# Shaping a nanobody against a Caballeronia metal ABC transporter ATPase

Target, the ATPase or possibly one domain of it: MGLGMQIACLGFASPGEVERDAGAELVLLSRTAGDILDCHLTVESYDDESGRRLHRARLDMVTCDLELLPGPGMTDAESRVAIHRAFEHAEHVLRERGSGR

Starting binder, a 126-residue nanobody (VHH): QVQLVESGGGLVQAGGSLRLSCAASGRTSSIYFVGWFRQAPGKEREIVGAIVWLTGKAYYADSVRGRVTISRDYAQNTVYLQMNSLKPEDTAVYYCAALVIDWDSTSSPRKEFDYWGQGTQVTVSS

This is the structural model for those sequences.
Amino acid sequence: MGLGMQIACLGFASPGEVERDAGAELVLLSRTAGDILDCHLTVESYDDESGRRLHRARLDMVTCDLELLPGPGMTDAESRVAIHRAFEHAEHVLRERGSGR
Amino acid sequence: QVQLVESGGGLVQAGGSLRLSCAASGRTSSIYFVGWFRQAPGKEREIVGAIVWLTGKAYYADSVRGRVTISRDYAQNTVYLQMNSLKPEDTAVYYCAALVIDWDSTSSPRKEFDYWGQGTQVTVSS
Repeated sequence: MGLGMQIACLGFASPGEVERDAGAELVLLSRTAGDILDCHLTVESYDDESGRRLHRARLDMVTCDLELLPGPGMTDAESRVAIHRAFEHAEHVLRERGSGR
Repeated sequence: QVQLVESGGGLVQAGGSLRLSCAASGRTSSIYFVGWFRQAPGKEREIVGAIVWLTGKAYYADSVRGRVTISRDYAQNTVYLQMNSLKPEDTAVYYCAALVIDWDSTSSPRKEFDYWGQGTQVTVSS
């Protein structure tokens, strides 16, 4: 079973833009995804109390042993940046799982 | 706080079917991942399968693949485990468990579920 990705867009998040940005990131992540079955990316776009548009992203991974590896929320004024940071964190987690890579 | 209550267990003959329910209550808005586990007498607890609440994507252990289906009902805050072609080795106490995640707390790279139900007994007679 190949590495897949499920995407949830909440609030004002644009599914097409999220899918494009996440697709590029998934290619990079899959290079380190030895025991991962699937990834779940959640992106929420919202207006903060001052009316500023913000984006937050989190990437959670499901392992072959059906364990959930949750990721932290990453917030930025640009959706692409939030998504990148979520994937960057996930790559770090996978390297640590790979026995000290 | 989240409370989980399993129901639907009972005695069934081999080859039969049974549907278990896991009803969630309390602060259910942050439930993210729901797992079904079972523990047979003298054995360690094992995962049966799990579902990601938001996307509805379910995953299954090899030992039950093809015989079980996990689904959820948003309106009732309930997750189901449909079991078919039951075998005596499926006899166990079945538990549901939930992992709660929100945006404001940095998620630890932990694999433990936060809340557990008390379990429901499934007994498969030959």

The site lies mainly on the target's strands, where hydrophobic Ala8, Val62, Leu66 and Leu68 mix with polar Gln6, His40 and Thr42 and charged Asp38, Glu44, Arg58, Asp60 and Glu67. A loop from Pro70 to Gly73 adjoins them. Numbering is sequential along each chain, not by an antibody scheme.

All structures and binding outcomes here are computed, not measured. Each mutant is built on the best binder so far, the working design, and compared with it.

## 1. Positions 54 and 110

Is p.Leu54Phe/p.Arg110Lys predicted to bind better than the starting design? No, much more poorly.

In CDR2, Leu54 rests on target Ala8 and Thr42, whereas Phe keeps only Ala8. CDR3 position 110 merely grazes the target with either side chain. Binder Trp103 also loses its hydrogen bond to target Glu44. The ring may fit badly, but the two mutations are not separated here.

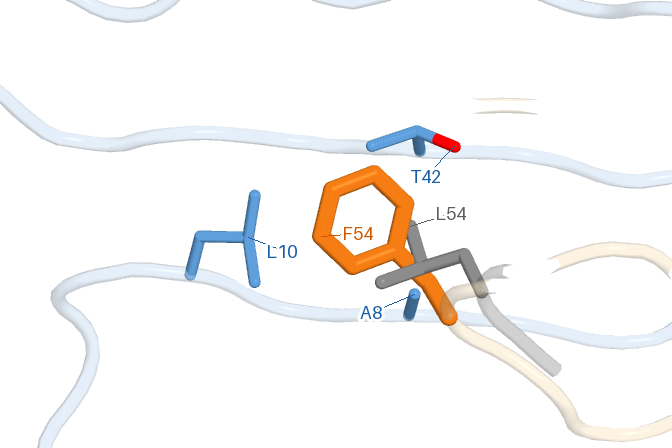
The p.Leu54Phe site near target Ala8, Leu10 and Thr42, with the old side chain gray, the new one orange and target residues blue. Throughout, dashed lines are the polar contacts of just the one model drawn; only those that persist from model to model count as bonds in the text.

## 2. Positions 101 and 109

How does p.Ile101Leu/p.Pro109Ala affect predicted binding? Positively, most likely.

Both mutations lie in CDR3. Leu101 sits against target Arg58 and Pro70, as Ile did, and Ala109 gives up proline's faint touch on Pro70. These contacts do not explain the gain, which might reflect side-chain shape or a freer loop. Both mutations enter the working design.

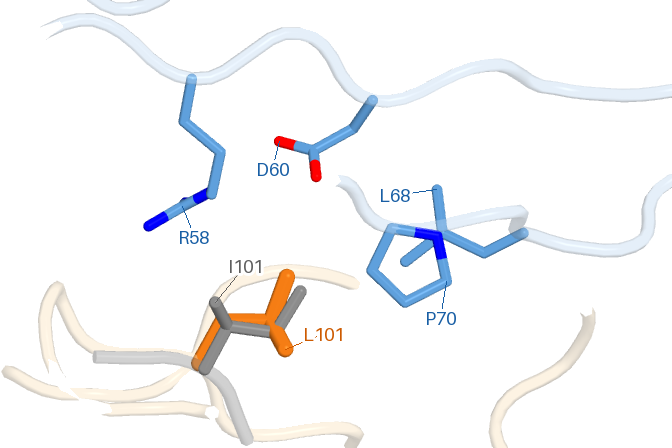
The p.Ile101Leu site with target Arg58, Asp60, Leu68 and Pro70.

## 3. Position 107

Does p.Ser107Trp gain or lose predicted affinity? It loses affinity.

In the working design, CDR3's Ser107 lies along target Pro70, Gly71 and Pro72 and hydrogen-bonds to the Pro70 backbone. Trp retains the packing without the bond, suggesting that a small hydroxyl serves this loop better than a broad ring.

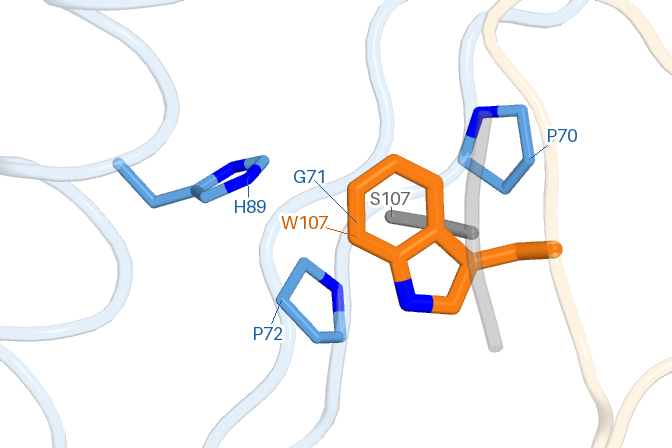
The p.Ser107Trp site with target Pro70, Gly71, Pro72 and His89.

## 4. Position 59

Is p.Tyr59Phe expected to be a better binder? No, a far poorer one.

CDR2's Tyr59 hydrogen-bonds to target Asp38 and His40 while packing against Leu37, Asp38, Val62 and Leu66. Phe, lacking only the hydroxyl, retains just Leu37. Binder Tyr32 and Thr55 lose hydrogen bonds too, so that hydroxyl probably helps position the wider interface.

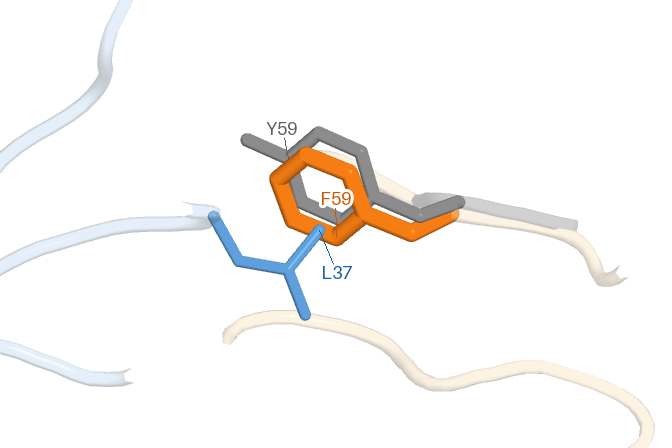
The p.Tyr59Phe site with target Leu37, the old binder laid onto the new pose.

## 5. Positions 32 and 110

What is the predicted impact of p.Tyr32Ser/p.Arg110Gly? Most likely negative.

CDR1's Tyr32 hydrogen-bonds to target Asp60 and covers Leu68, while Ser makes no lasting contact. Gly110 removes the salt bridge that Arg110 forms with target Glu67 in the working design, and binder Thr55 leaves Gln6 and His40. Either mutation could account for the decline.

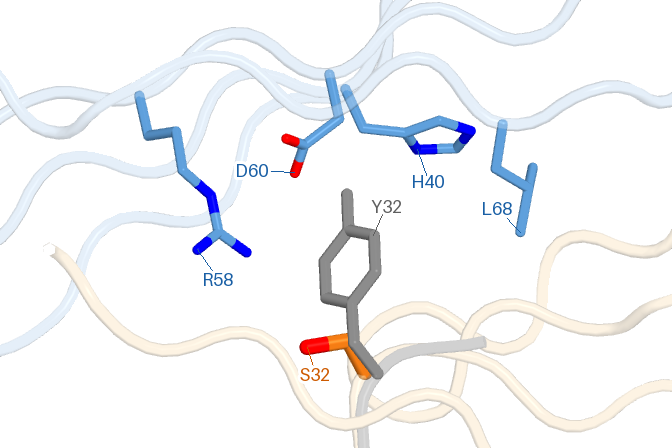
The p.Tyr32Ser site with target His40, Arg58, Asp60 and Leu68.

## 6. Position 55

Does predicted affinity rise or fall with p.Thr55Gln? It falls.

Like Thr, Gln in this CDR2 position packs against target Gln6 and His40 and hydrogen-bonds to His40. Nearby, binder Lys57 loses touch with Gln6. The contacts explain little, though a longer, more flexible side chain may cost more to hold still.

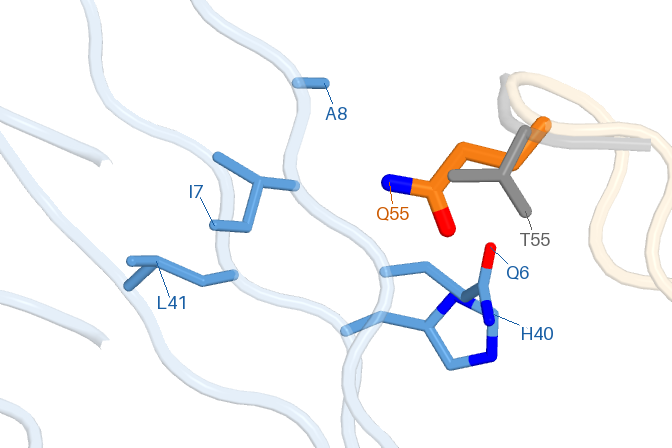
The p.Thr55Gln site with target Gln6, Ala8 and His40.

## 7. Position 55

Is p.Thr55Tyr modelled as the stronger binder? No, it is much weaker.

Tyr extends to target Ile7 and Ala8 and trades the His40 hydrogen bond for bonds to Thr42 and the Leu41 backbone. More contacts do not help here. Since Gln also falls short with the His40 bond intact, threonine's compactness may be what suits this spot.

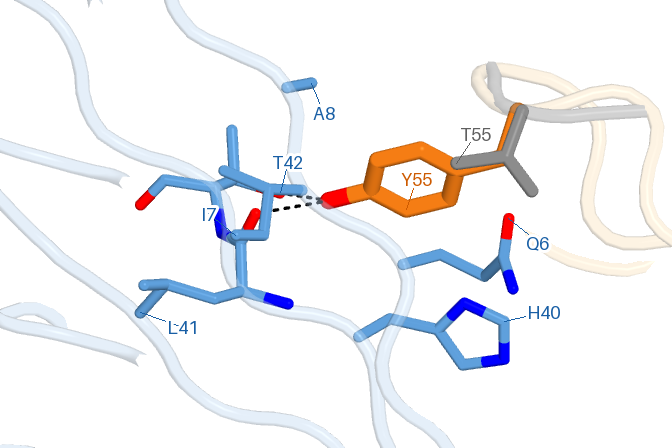
The p.Thr55Tyr site with target Gln6, Ile7, Ala8, His40, Leu41 and Thr42.

## 8. Positions 59 and 107

How does p.Tyr59Asp/p.Ser107Thr affect computed binding? Very negatively, most likely.

Asp59 keeps target Leu37 and Leu66 but neither of tyrosine's hydrogen bonds, and it brings negative charge near target Asp38. Thr107 has a hydroxyl, yet loses the Pro70 backbone bond and touches only Pro72. Both changes look costly, in unknown proportions.

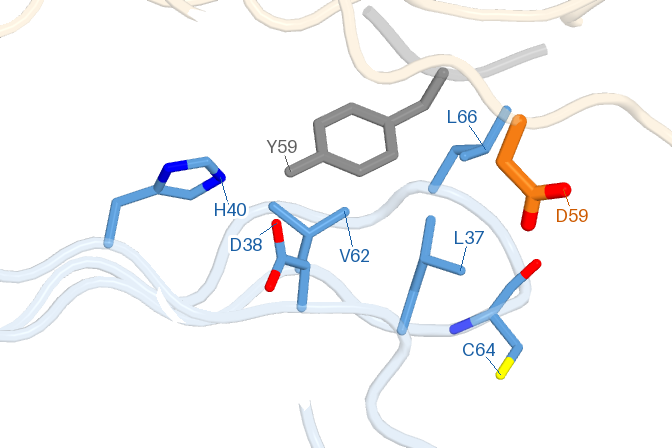
The p.Tyr59Asp site with target Leu37, Asp38, His40, Val62 and Leu66.

## 9. Position 101

Does p.Leu101Ile gain or lose modelled affinity? It loses affinity.

This reversal keeps Ala109, so it isolates the benefit of Leu101. Both isomers contact target Arg58 and Pro70. With Ile, binder Trp103 stops packing against Glu44, although Lys111 gains a backbone hydrogen bond to Leu68. Branching close to the backbone may seat CDR3 less well.

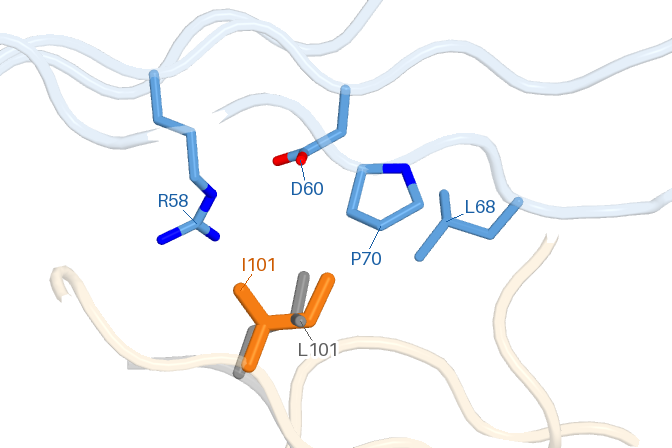
The p.Leu101Ile site with target Arg58, Asp60, Leu68 and Pro70.

## 10. Positions 54 and 59

Is p.Leu54Gln/p.Tyr59His predicted to improve on the working design? No, it is poorer.

Polar Gln54 leaves target Ala8 and only brushes Leu10. His59 preserves tyrosine's packing but bonds to neither Asp38 nor His40, perhaps because it is shorter. This agrees with a role for the tyrosine hydroxyl, though Gln54 may contribute to the loss.

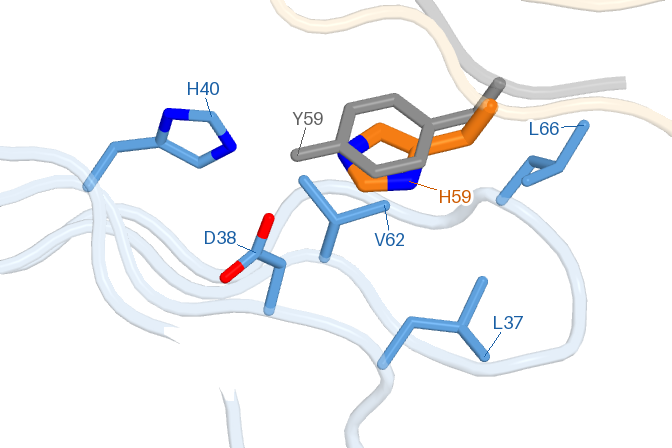
The p.Tyr59His site with target Leu37, Asp38, His40, Val62 and Leu66.

## 11. Positions 101 and 108

What does p.Leu101Tyr/p.Ser108Gln do to predicted binding? It most likely does great harm.

Tyr101 loses target Pro70 and scarcely reaches Arg58, while CDR3 position 108 only skims Pro70 before and after. Binder Leu54 and Thr55 also part from Ala8 and His40. An oversized ring at 101 could be shifting the binder, but Gln108 cannot be cleared.

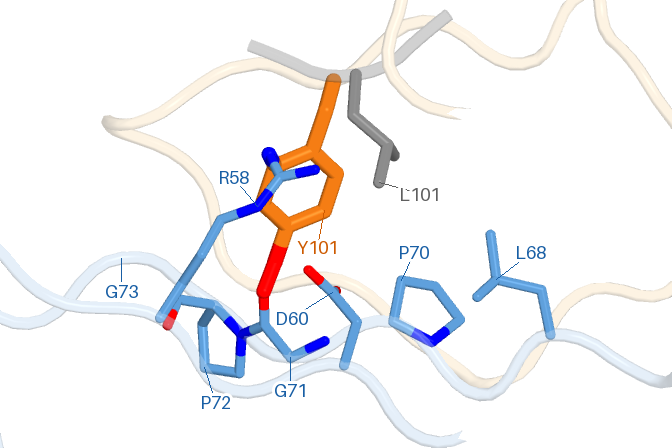
The p.Leu101Tyr site with target Arg58, Asp60, Leu68 and the Pro70 to Gly73 loop.

## 12. Positions 32 and 107

Does p.Tyr32Leu/p.Ser107Glu raise or lower expected affinity? It lowers it sharply.

Leu32 cannot hydrogen-bond to target Asp60 through its side chain, and it loses Leu68 as well. Glu107 has no steady contact with the proline-rich loop, which offers no positive partner. Binder Leu54 and Thr55 again lose Ala8 and His40. Neither mutation can be singled out.

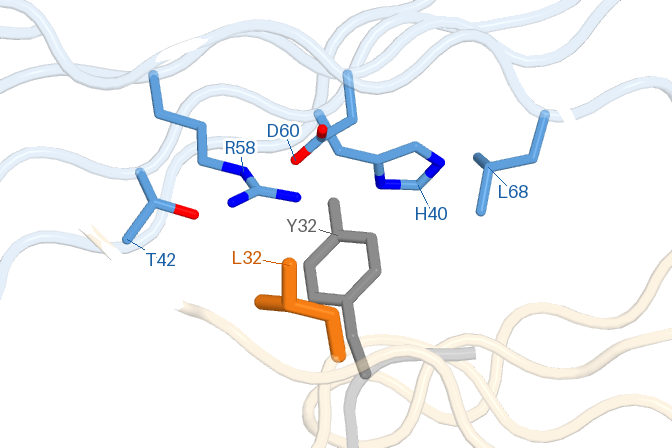
The p.Tyr32Leu site with target Thr42, Arg58, Asp60 and Leu68.

## 13. Positions 103 and 108

Is p.Trp103Tyr/p.Ser108Arg a better binder in the model? No, a far poorer one.

CDR3's Trp103 spreads across target Thr42, Glu44, Arg56, Ala57, Arg58 and Gly73 and hydrogen-bonds to Glu44. Tyr holds none of these, while Arg108, like Ser, just grazes Pro70. Losing the broad indole ring is the likelier cause, although it is not tested alone.

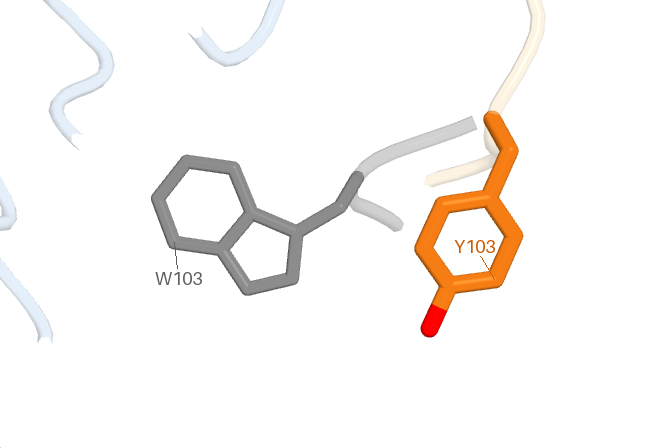
The p.Trp103Tyr site, the old binder laid onto the new pose, with no target residue close enough to draw.

## 14. Position 111

How would you describe the predicted impact of p.Lys111Pro? Strongly negative, most likely.

CDR3's Lys111 leans on target Pro70, whereas proline has only glancing contacts. Binder Tyr32 also loses Leu68, and Thr55 loses Gln6 and its His40 bond. Proline restricts the backbone and lacks an amide hydrogen, so it may distort the loop.

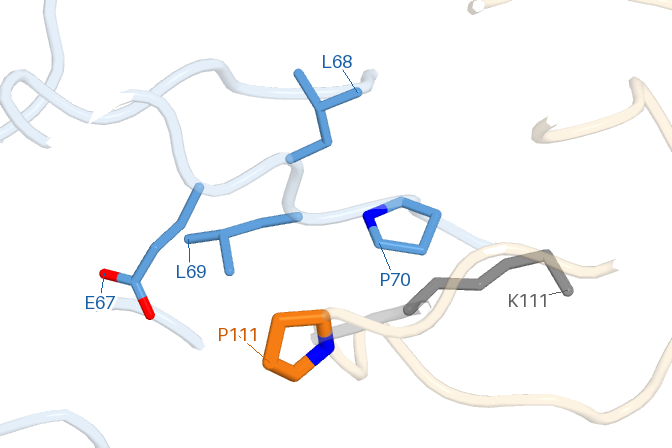
The p.Lys111Pro site with target Glu67, Leu68, Leu69 and Pro70.

## 15. Position 52

Does p.Val52Tyr gain or lose computed affinity? It loses affinity.

CDR2's Val52 sits against target His40. Tyr keeps that contact and adds a hydrogen bond to Thr42, but binder Thr55 loses His40 and Leu101 loses Pro70. The larger side chain seems to gain its bond at the expense of other contacts.

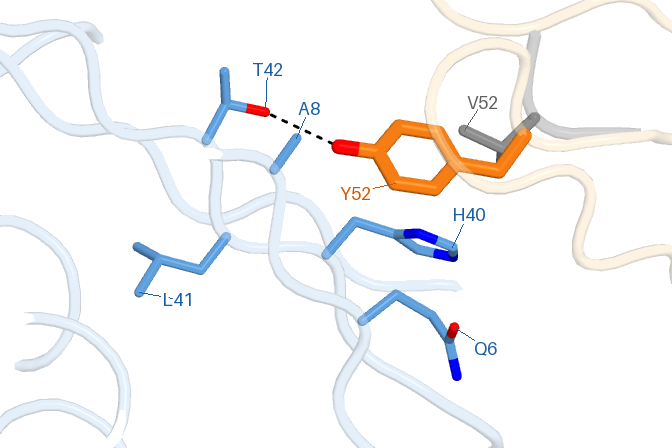
The p.Val52Tyr site with target Gln6, His40 and Thr42.

## 16. Positions 52 and 101

Is p.Val52Leu/p.Leu101Tyr predicted to bind more tightly? No, far more weakly.

Leu52 reaches target Gln6 as well as His40, while binder Thr55 loses both. Tyr101 keeps Arg58 but exchanges Pro70 for Thr42. Each mutation echoes an earlier enlargement at its position, so crowding at either is plausible.

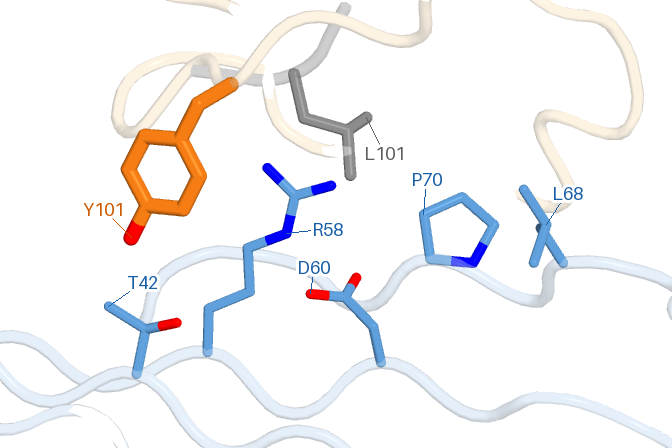
The p.Leu101Tyr site with target Thr42, Arg58, Asp60, Leu68 and Pro70.

## 17. Positions 99 and 107

What effect is expected from p.Leu99Phe/p.Ser107Ile? Most likely a large negative one.

In CDR3, Phe99 keeps target Leu68 and adds Pro70. Ile107 cannot make serine's hydrogen bond and retains only Pro72. Binder Thr55 loses His40, and Lys57 loses its salt bridge to Asp38. The result fits a preference for Ser107, leaving the share of Phe99 unknown.

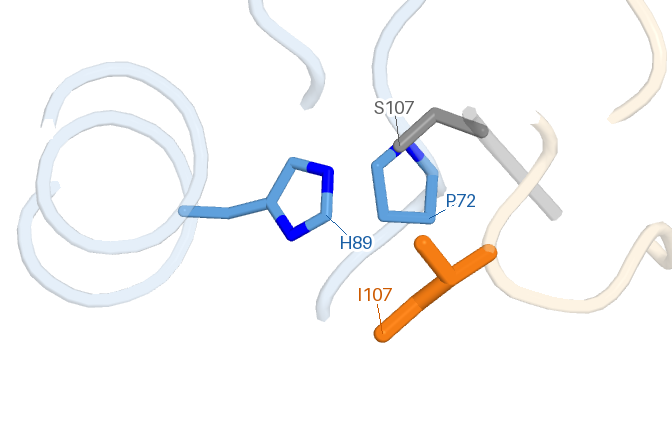
The p.Ser107Ile site with target Pro72 and His89, the old binder laid onto the new pose.

## 18. Position 110

Does p.Arg110Lys gain or lose predicted affinity? It gains affinity.

Lys preserves the packing and salt bridge with target Glu67, and binder Lys111 gains a backbone-to-backbone hydrogen bond with Leu68. The slimmer side chain may let the backbones meet, though that bond also appears in the weaker mutant 9. The result casts suspicion on Phe54 in mutant 1, albeit in a different background. Lys110 joins the working design.

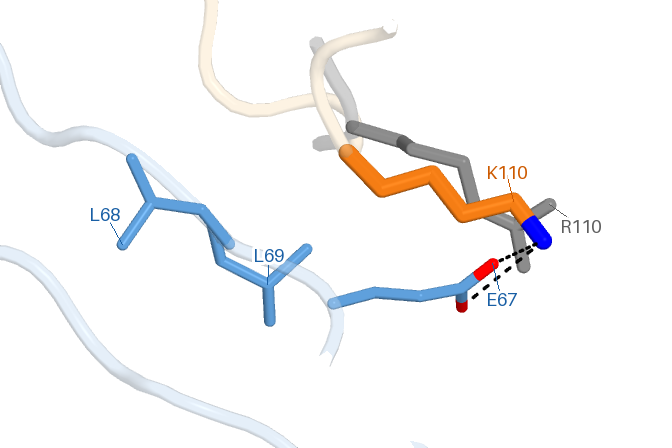
The p.Arg110Lys site with target Glu67, Leu68 and Leu69.

## What this target wants

The best design overall carries p.Ile101Leu/p.Pro109Ala/p.Arg110Lys. It is predicted to bind better than the start, with a confidently modelled interface.

Final sequence: QVQLVESGGGLVQAGGSLRLSCAASGRTSSIYFVGWFRQAPGKEREIVGAIVWLTGKAYYADSVRGRVTISRDYAQNTVYLQMNSLKPEDTAVYYCAALVLDWDSTSSAKKEFDYWGQGTQVTVSS

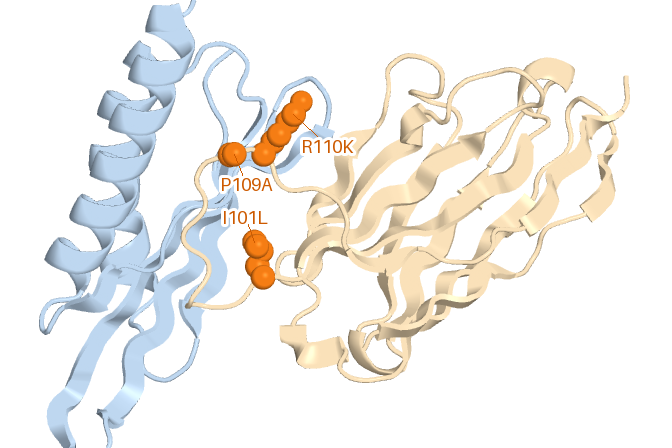
The whole final complex, with the target pale blue, the binder pale orange and the side chains that differ from the start as orange spheres.

The predictions favor binder Tyr59, whose ring covers a hydrophobic patch while its hydroxyl bonds to target Asp38 and His40. They favor compact Val52 and Thr55 beside His40. Trp103 across Arg56 to Arg58, Tyr32 at Asp60 and Leu54 on Ala8 also look worth keeping, though each is changed only in pairs.

In CDR3, they favor Leu101 against target Arg58 and Pro70, Lys110 opposite Glu67, and a position 111 whose backbone can bond to Leu68. Small, polar Ser107 outperforms every mutant that replaces it, although it has no steady contact in the final model. The contribution of Ala109 remains unresolved.

The predictions argue against extra bulk at 52, 55 and 107, removing the hydroxyl at 59, and proline at 111, and less directly against an aromatic ring at 101. On this surface, close fit and well-placed hydrogen bonds appear to matter more than added contact.